# Minibinder design against FrhD from Methanosphaera

Target sequence: MSYNHENLIVGCGNILFGDDGFGPKVIEYMKENNVEIPGDTCLIDGGTSAPHYIFTLPQDKWKNIIIIDIALLNKKPGTIEVLNLNQVKEEDRYMDIHGISATYPLHDLEDRINIQIVGCQPENVPQDMDLELTETLNASIPEAVEITIKLLNKMLK

Starting binder sequence: DKQFVKDLAEIIEISKKIVKKTLYSLGNPKEGDKIVAKLQGLKDFVKESPGKASRDDLLDALARILKEYYNKIGINIPKETIKDVLRIIFQ

Computed backbone of the complex, before any changes:
Amino acid sequence: MSYNHENLIVGCGNILFGDDGFGPKVIEYMKENNVEIPGDTCLIDGGTSAPHYIFTLPQDKWKNIIIIDIALLNKKPGTIEVLNLNQVKEEDRYMDIHGISATYPLHDLEDRINIQIVGCQPENVPQDMDLELTETLNASIPEAVEITIKLLNKMLK
Amino acid sequence: DKQFVKDLAEIIEISKKIVKKTLYSLGNPKEGDKIVAKLQGLKDFVKESPGKASRDDLLDALARILKEYYNKIGINIPKETIKDVLRIIFQ
């Protein structure tokens, strides 16, 4: 299985744990609202799968990857920032994408692929299963989409 | 996949028994009960809501609960390592 596109937008996280579902929920929102995506770009609900096999597959066409996930920014919940891999690597937490520097070869790709993270400060990632985002993070989804599209347009230039 | 759900439920039951026996033996019955309840909750979700979450997301959830257990018995192992072992089991 391979992704034959120049650009990837990947929502990462586990929808079973509250705000950790943010990345996948942004992808769902983009698909449900038919958001126009520039370039040869694939929208991927990566869940917790993306770090394991999407990013380790051979891919000659990849130019740009945008990862949408939560990030511990030490900001108020719902704050969104664009980060590079080194900034994510220094964060104190992880789920699937935040462990990416330790277990996946994504850093081997950064010499030839432009990789950026749209990270959102979570409000609540419960220890018990919860299928819902907090109201704060749910309200941040349209802004995450706007930032992602603006970022992709810059990367395509 | 019905076979994946069945196998996952069986591993969760085995995990519940081990967690309970070990934490009770170590004098931590309250922590044992809390972790067993989380394992039961995951089992119930898997059986009652098939297809609502991917295999990897379900294994991630199990790995998080097992990480909590390992922490309580003094073993510091990354959640992703636990998840990788689970992926091998379910190949």
């Amino acid at each position: 299985m391979s992704y034959n596109h120049e650009n990837l937008i990947v929502g990462c996280g586990n929808i079973l744990f509250g705000d950790d579902g943010f990345g996948p929920k942004v992808i769902e929102y983009m698909k449900e609202n038919n958001v126009e995506i520039p370039g040869d770009t694939c929208l991927i609900d990566g869940g917790t799968s993306a770090p394991h096999y999407i990013f380790t597959l051979p891919q000659d066409k990849w130019k740009n990857i945008i990862i949408i996930d939560i990030a511990l920014l030490n900001k108020k919940p719902g704050t969104i920032e664009v980060l590079n891999l080194n900034q994510v690597k220094e964060e104190d937490r992880y789920m699937d994408i935040h462990g990416i520097s330790a277990t996946y070869p994504l850093h081997d790709l950064e010499d030839r692929i432009n990789i950026q993270i749209v990270g959102c400060q979570p409000e609540n990632v419960p220890q018990d299963m919860d299928l819902e985002l907090t109201e704060t993070l749910n309200a941040s989804i349209p802004e995450a989409v706007e930032i992602t599209i603006k970022l992709l347009n810059k990367m395509l230039k | 996949d019905k076979q994946f759900v069945k196998d996952l439920a069986e591993i969760i039951e085995i995990s519940k028994k081990i967690v309970k026996k070990t934490l009770y033996s170590l004098g931590n019955p309250k922590e044992g009960d809390k972790i067993v309840a989380k394992l039961q909750g995951l089992k119930d979700f898997v059986k009652e809501s098939p297809g609502k979450a991917s295999r990897d997301d379900l294994l991630d959830a199990l790995a998080r609960i097992l990480k909590e257990y390992y922490n309580k018995i003094g073993i510091n192992i990354p959640k992703e390592t636990i998840k990788d072992v689970l992926r091998i089991i379910f190949q």

All structures and all gains or losses in binding described here come from computation, and none has been checked by experiment.

## Step 1

The binder mutations Asp56→Gln and Asp60→Ala greatly reduce predicted binding. In the starting design, both aspartates sit on helix 3 and face target loops. Asp56 hydrogen-bonds to the target's Ser49 and, through its own backbone, to Thr48, while Asp60 bonds to Asn14 and rests against Thr48. The variant has no reliable bound model, but glutamine's extra length and alanine's lack of a polar group could each disturb these bonds. The starting design stays.

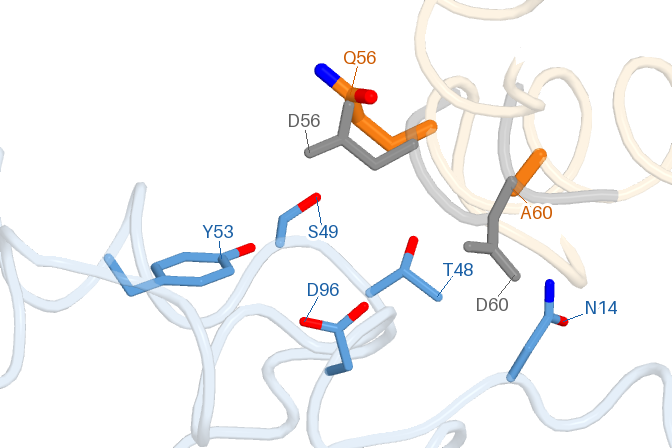
Asp56→Gln and Asp60→Ala near target Asn14, Thr48 and Ser49, with old side chains in gray, new ones in orange and target residues in blue. The close-ups each come from a single predicted structure, whose polar contacts are dashed; only those that persist from model to model count as bonds in the text.

## Step 2

With Leu42→Phe, Asp56→Glu and Arg87→Tyr, predicted affinity falls sharply. The binder's Leu42, on helix 2, lies against target Met129, and its Arg87, on helix 4, against target His52. Both become rigid aromatics, while glutamate keeps the charge at position 56 but holds it farther out. Any of these could spoil the fit, and the modelled complex is too uncertain to say which. None is kept.

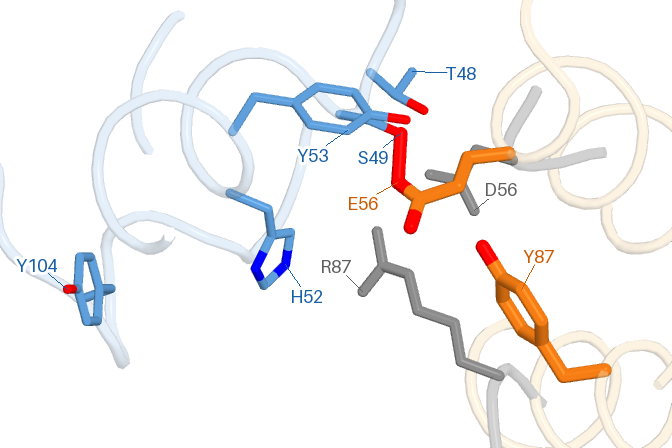
Asp56→Glu and Arg87→Tyr with target Thr48, Ser49 and His52.

## Step 3

Leu58→Phe with Lys83→Ser is predicted to be very harmful. Leu58, on binder helix 3, only grazes target Leu16, whereas Lys83 reaches from helix 4 to hydrogen-bond with the side chain and backbone of target Thr48. Serine is probably too short to do this, and phenylalanine may crowd its surroundings. No dependable placement emerges, and both mutations are dropped.

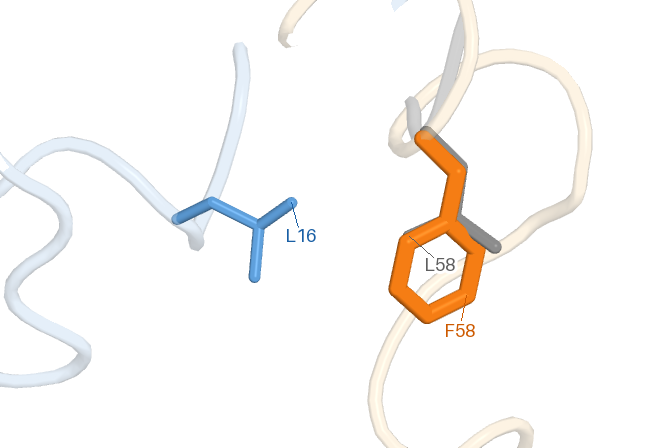
Leu58→Phe beside target Leu16, with the variant laid onto the earlier design's pose.

## Step 4

Predicted binding drops steeply with Asp56→Leu and Lys83→Ser. Both binder positions serve the target's Thr48–Ser49 loop. Leucine resembles aspartate in shape but has no side-chain hydrogen-bonding group, and serine again gives up lysine's reach. The binder's position becomes uncertain, plausibly because this polar loop is poorly matched. The starting design remains the best so far.

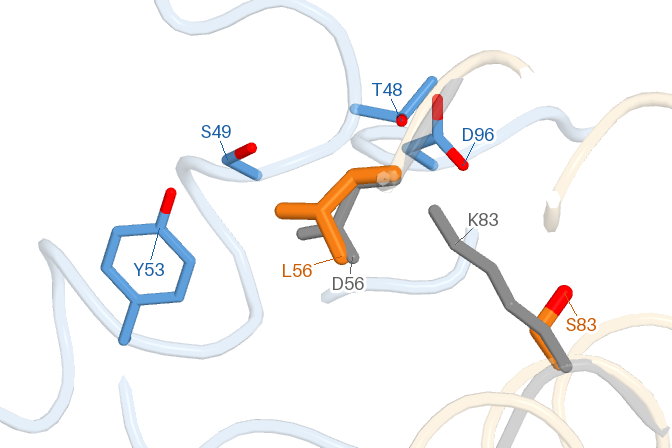
Asp56→Leu and Lys83→Ser near target Thr48 and Ser49, with the variant laid onto the earlier design's pose.

## Step 5

Ala61→Ile and Lys79→Asp together cause a large fall in predicted affinity. Ala61, on binder helix 3, sits against target Phe17, where a branched side chain may not fit. Lys79, on helix 4, has no lasting contact with the target, though reversing its charge could matter indirectly. Without a trustworthy model of the complex, crowding is only an inference. The pair is set aside.

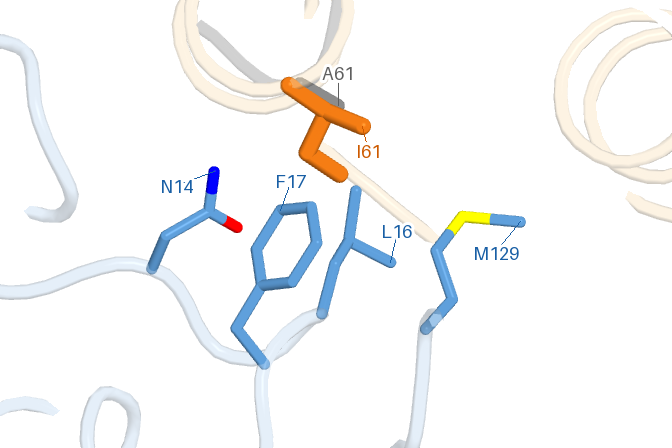
Ala61→Ile near target Asn14, Leu16, Phe17 and Met129, with the variant laid onto the earlier design's pose.

## Step 6

The combination Asp57→Gln, Arg64→Tyr and Lys79→Glu strongly reduces predicted binding. Asp57, on binder helix 3, bridges target loops: its backbone bonds to Asn14, and its side chain bonds to both the backbone and side chain of Thr48. Arg64, on the same helix, lies against target Phe17 and forms a salt bridge with target Asp20. Glutamine changes the reach and charge of the first, and tyrosine cannot replace the charge of the second. The variant finds no convincing binding mode and is discarded.

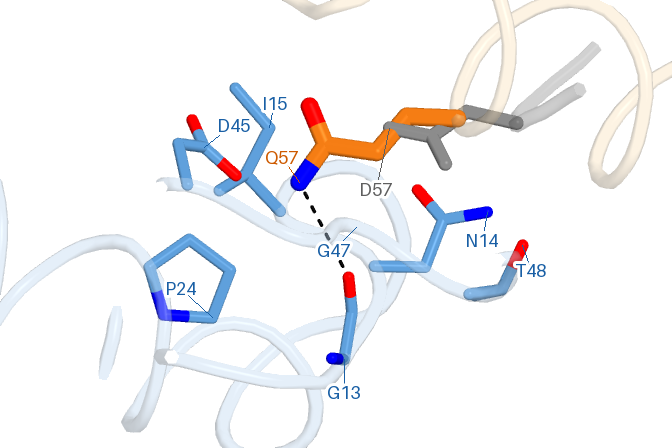
Asp57→Gln among target Gly13, Asn14, Ile15, Gly47 and Thr48.

## Step 7

Ala9→Ile with Phe45→Leu greatly improves predicted binding. Position 9, on binder helix 1, makes no steady target contact before or after. On helix 2, Phe45 covers the target's hydrophobic Leu16, Met129 and Leu131. Leucine keeps Leu16 and Met129, and the binder's loop residue Lys52 takes over the contact with Leu131.

The smaller side chain may let the loop settle against the target, with lysine's hydrocarbon stem supplying the nonpolar surface. Ile9 could also help through the binder's own fold, so neither gets sole credit. Both are carried forward in the best design so far.

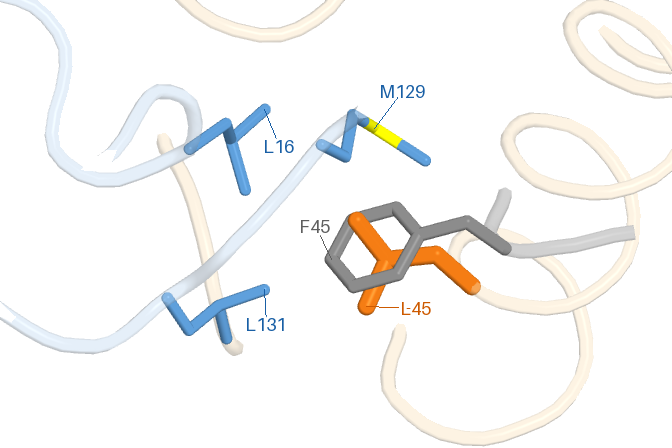
Phe45→Leu against target Leu16, Met129 and Leu131.

## Step 8

Predicted affinity falls heavily with Leu42→Ile, Asp57→Pro and Arg64→Met. Isoleucine changes the shape offered to target Met129, and methionine cannot form a salt bridge with target Asp20. Proline lacks both the carboxylate that binds target Thr48 and a backbone NH, and it may distort helix 3. The complex cannot be modelled with confidence, so these causes stay entangled. The step 7 design stands.

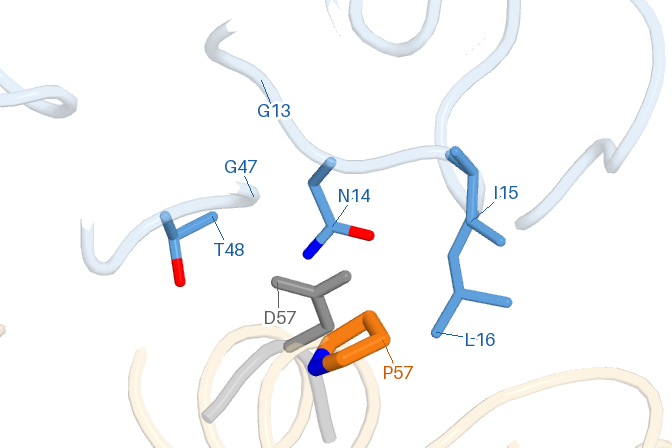
Asp57→Pro near target Gly13, Asn14, Ile15, Leu16 and Thr48.

## Step 9

Replacing both arginines, Arg64→Thr and Arg87→Asn, is predicted to be highly harmful. In the best design so far, Arg64 engages target Phe17 and Asp20, while Arg87 both lies against target His52 and hydrogen-bonds to it. Arginine suits such sites by combining a long packing surface with a charged, hydrogen-bonding tip. The short, neutral replacements probably cannot span these gaps, and no clear bound arrangement results. The arginines stay.

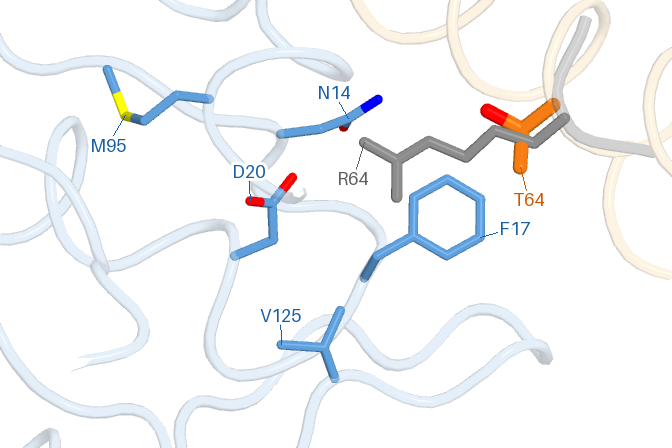
Arg64→Thr with target Asn14, Phe17 and Asp20.

## Step 10

Asp60→Thr and Arg87→Gln leave predicted binding much reduced. Both replacements are polar, but threonine may not reproduce the binder's Asp60 bond to target Asn14, and glutamine has less reach toward target His52. The bound model is unreliable, though the result suggests that polarity alone is insufficient at one or both positions. Neither mutation is retained.

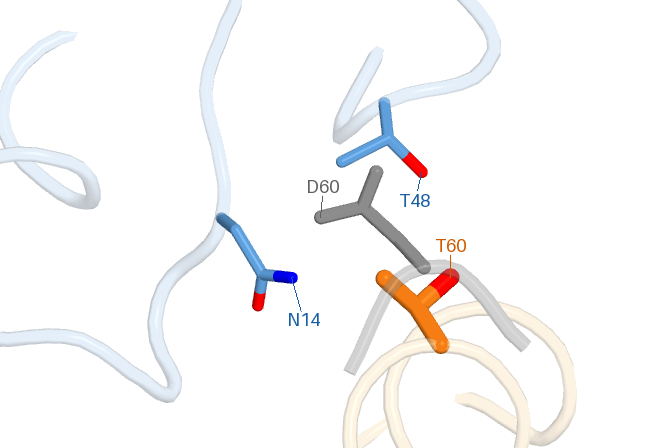
Asp60→Thr beside target Asn14 and Thr48.

## Step 11

Lys38→Ile, Glu48→Phe and Asp57→Ser produce a large loss of predicted affinity. On binder helix 2, Lys38 forms a salt bridge with target Asp128, which isoleucine cannot do, while Glu48 has no stable target partner. Serine at position 57 is unlikely to reproduce aspartate's bonds to target Thr48. Either loss might explain why the binder has no well-defined placement. The best design so far is unchanged.

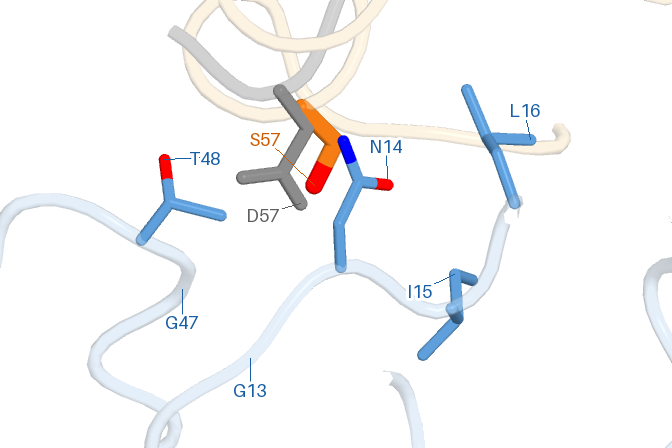
Asp57→Ser near target Asn14, Ile15, Gly47 and Thr48.

## Step 12

With Asp56→Met, Leu58→Val and Lys83→Thr, predicted binding is reduced. Met56 keeps its backbone bond to target Thr48 and leans against that residue, but loses aspartate's side-chain bond to it and the contact with target Ser49. Thr83 no longer engages Thr48, while Val58 brushes target Leu16 much as leucine did. Elsewhere in the binder, Asp57 gains a backbone bond to Thr48 and Leu45 loses target Met129. The new contacts apparently do not compensate for those lost, and the mutations are not kept.

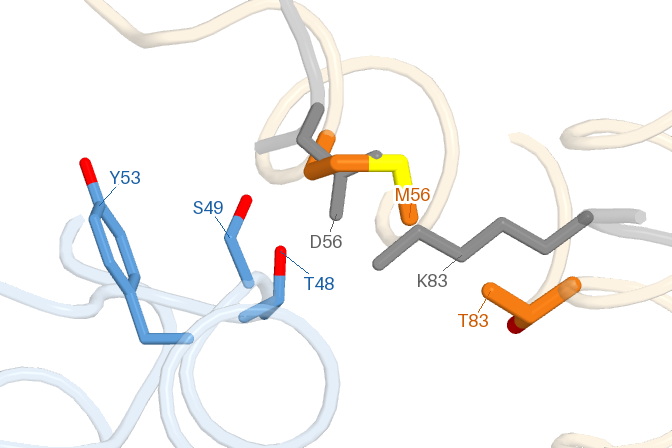
Asp56→Met and Lys83→Thr with target Thr48, Ser49 and Tyr53.

## Step 13

Predicted affinity falls with Glu10→Lys, Leu45→Phe and Asp84→Gly. Position 10, on binder helix 1, has no steady target contact in either form. Gly84 loses aspartate's faint contact with target His52 and may loosen helix 4. Phe45 regains target Leu131 while the binder's Lys52 loses it, reversing the exchange of step 7. This fits a preference for leucine at position 45, although the accompanying mutations prevent a clean test. The step 7 design is retained.

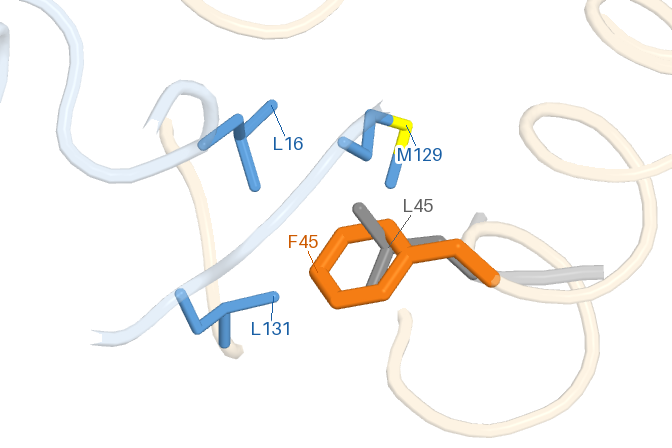
Leu45→Phe against target Leu16, Met129 and Leu131.

## Step 14

The mutations Gly41→Lys, Glu68→Gln and Asp84→Asn improve predicted binding. Gly41, on binder helix 2, hardly reaches target Met129, but lysine lies along it and hydrogen-bonds to its backbone. On helix 3, Gln68 turns a marginal contact with target Gln127 into packing and a hydrogen bond to that residue's backbone. Asn84 stays only loosely near target His52.

Lysine and glutamine can both donate hydrogen bonds to backbone carbonyls, which glycine's absent side chain and glutamate's carboxylate cannot. That plausibly explains the gain, though the individual contributions are unresolved. All three mutations join the best design so far.

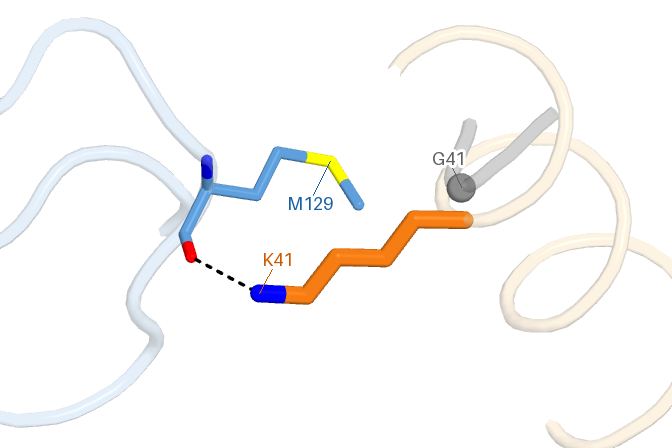
Gly41→Lys beside target Met129.

## Step 15

Leu45→Phe, Asp60→Asn and Asn84→Leu are together predicted to be very harmful. Phe45 contacts target Leu16 and Met129, but this time neither it nor the binder's Lys52 holds target Leu131. Asn60 preserves the bond to target Asn14 and the contact with Thr48, though without the charge. Leu84 loses the weak touch on target His52, and the binder's Asp56 gains contact with target Ser49. Losing Leu131 may contribute, but the contacts do not fully explain so large a drop. The step 14 design stays.

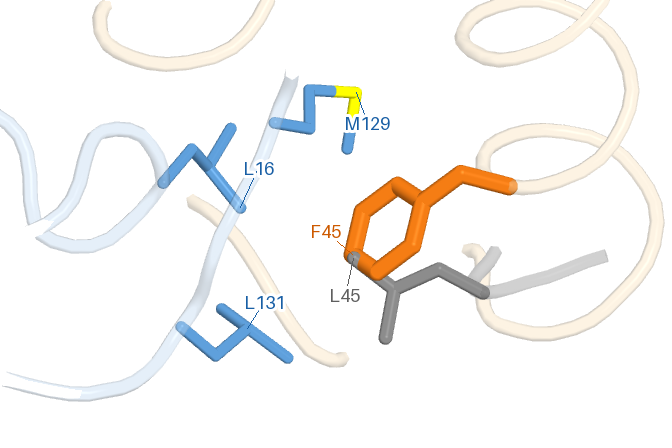
Leu45→Phe with target Leu16, Met129 and Leu131.

## Step 16

Asp56→Ala with Asp60→Ser sharply lowers predicted affinity. Ala56 loses the hydrogen bonds to target Thr48 and only skims it and Ser49. Ser60 still rests against Thr48 but no longer bonds to target Asn14. Farther away, the binder's Gln68 loses its bond to the backbone of target Gln127, and Arg87 disengages from target His52. These distant losses suggest that the aspartates help position the whole binder. Both mutations are rejected.

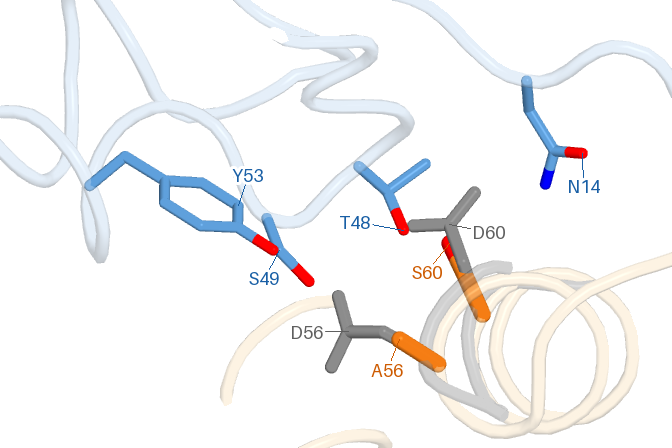
Asp56→Ala and Asp60→Ser near target Asn14, Thr48 and Ser49.

## Final design

The best design overall comes from step 14 and carries Ala9→Ile, Gly41→Lys, Phe45→Leu, Glu68→Gln and Asp84→Asn. Its predicted binding is greatly improved over the start, and its interface is modelled with confidence.

Final binder sequence: DKQFVKDLIEIIEISKKIVKKTLYSLGNPKEGDKIVAKLQKLKDLVKESPGKASRDDLLDALARILKQYYNKIGINIPKETIKNVLRIIFQ

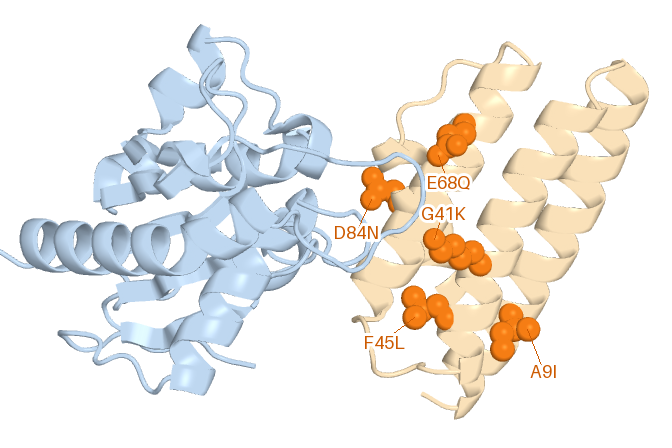
The whole final complex, with the target in pale blue, the binder in pale orange and side chains that differ from the start as orange spheres.

## What this target wants from a binder

The predictions favor short, acidic side chains on helix 3, with Asp56, Asp57 and Asp60 bonding to the target's Asn14 and Thr48. Around them they favor a small Ala61 against target Phe17 and long, basic side chains: Arg64 for target Phe17 and Asp20, Lys83 for Thr48, and Arg87 for His52.

At the target's hydrophobic Leu16, Met129 and Leu131, the preferred arrangement uses the binder's Leu42, Leu45, Ala53 and Lys52. Along the target's Gln127–Met129 loop, it uses hydrogen-bond donors that reach the backbone, Lys41 and Gln68, with binder Lys38 lying against target Asp128.

The predictions argue against replacing the helix 3 aspartates, even with close relatives, and against shortening or neutralizing the basic residues at positions 64, 83 and 87. They also disfavor extra bulk at position 61 and phenylalanine at position 45. Because every variant combines mutations, these preferences are patterns across designs, and no single residue's contribution is established.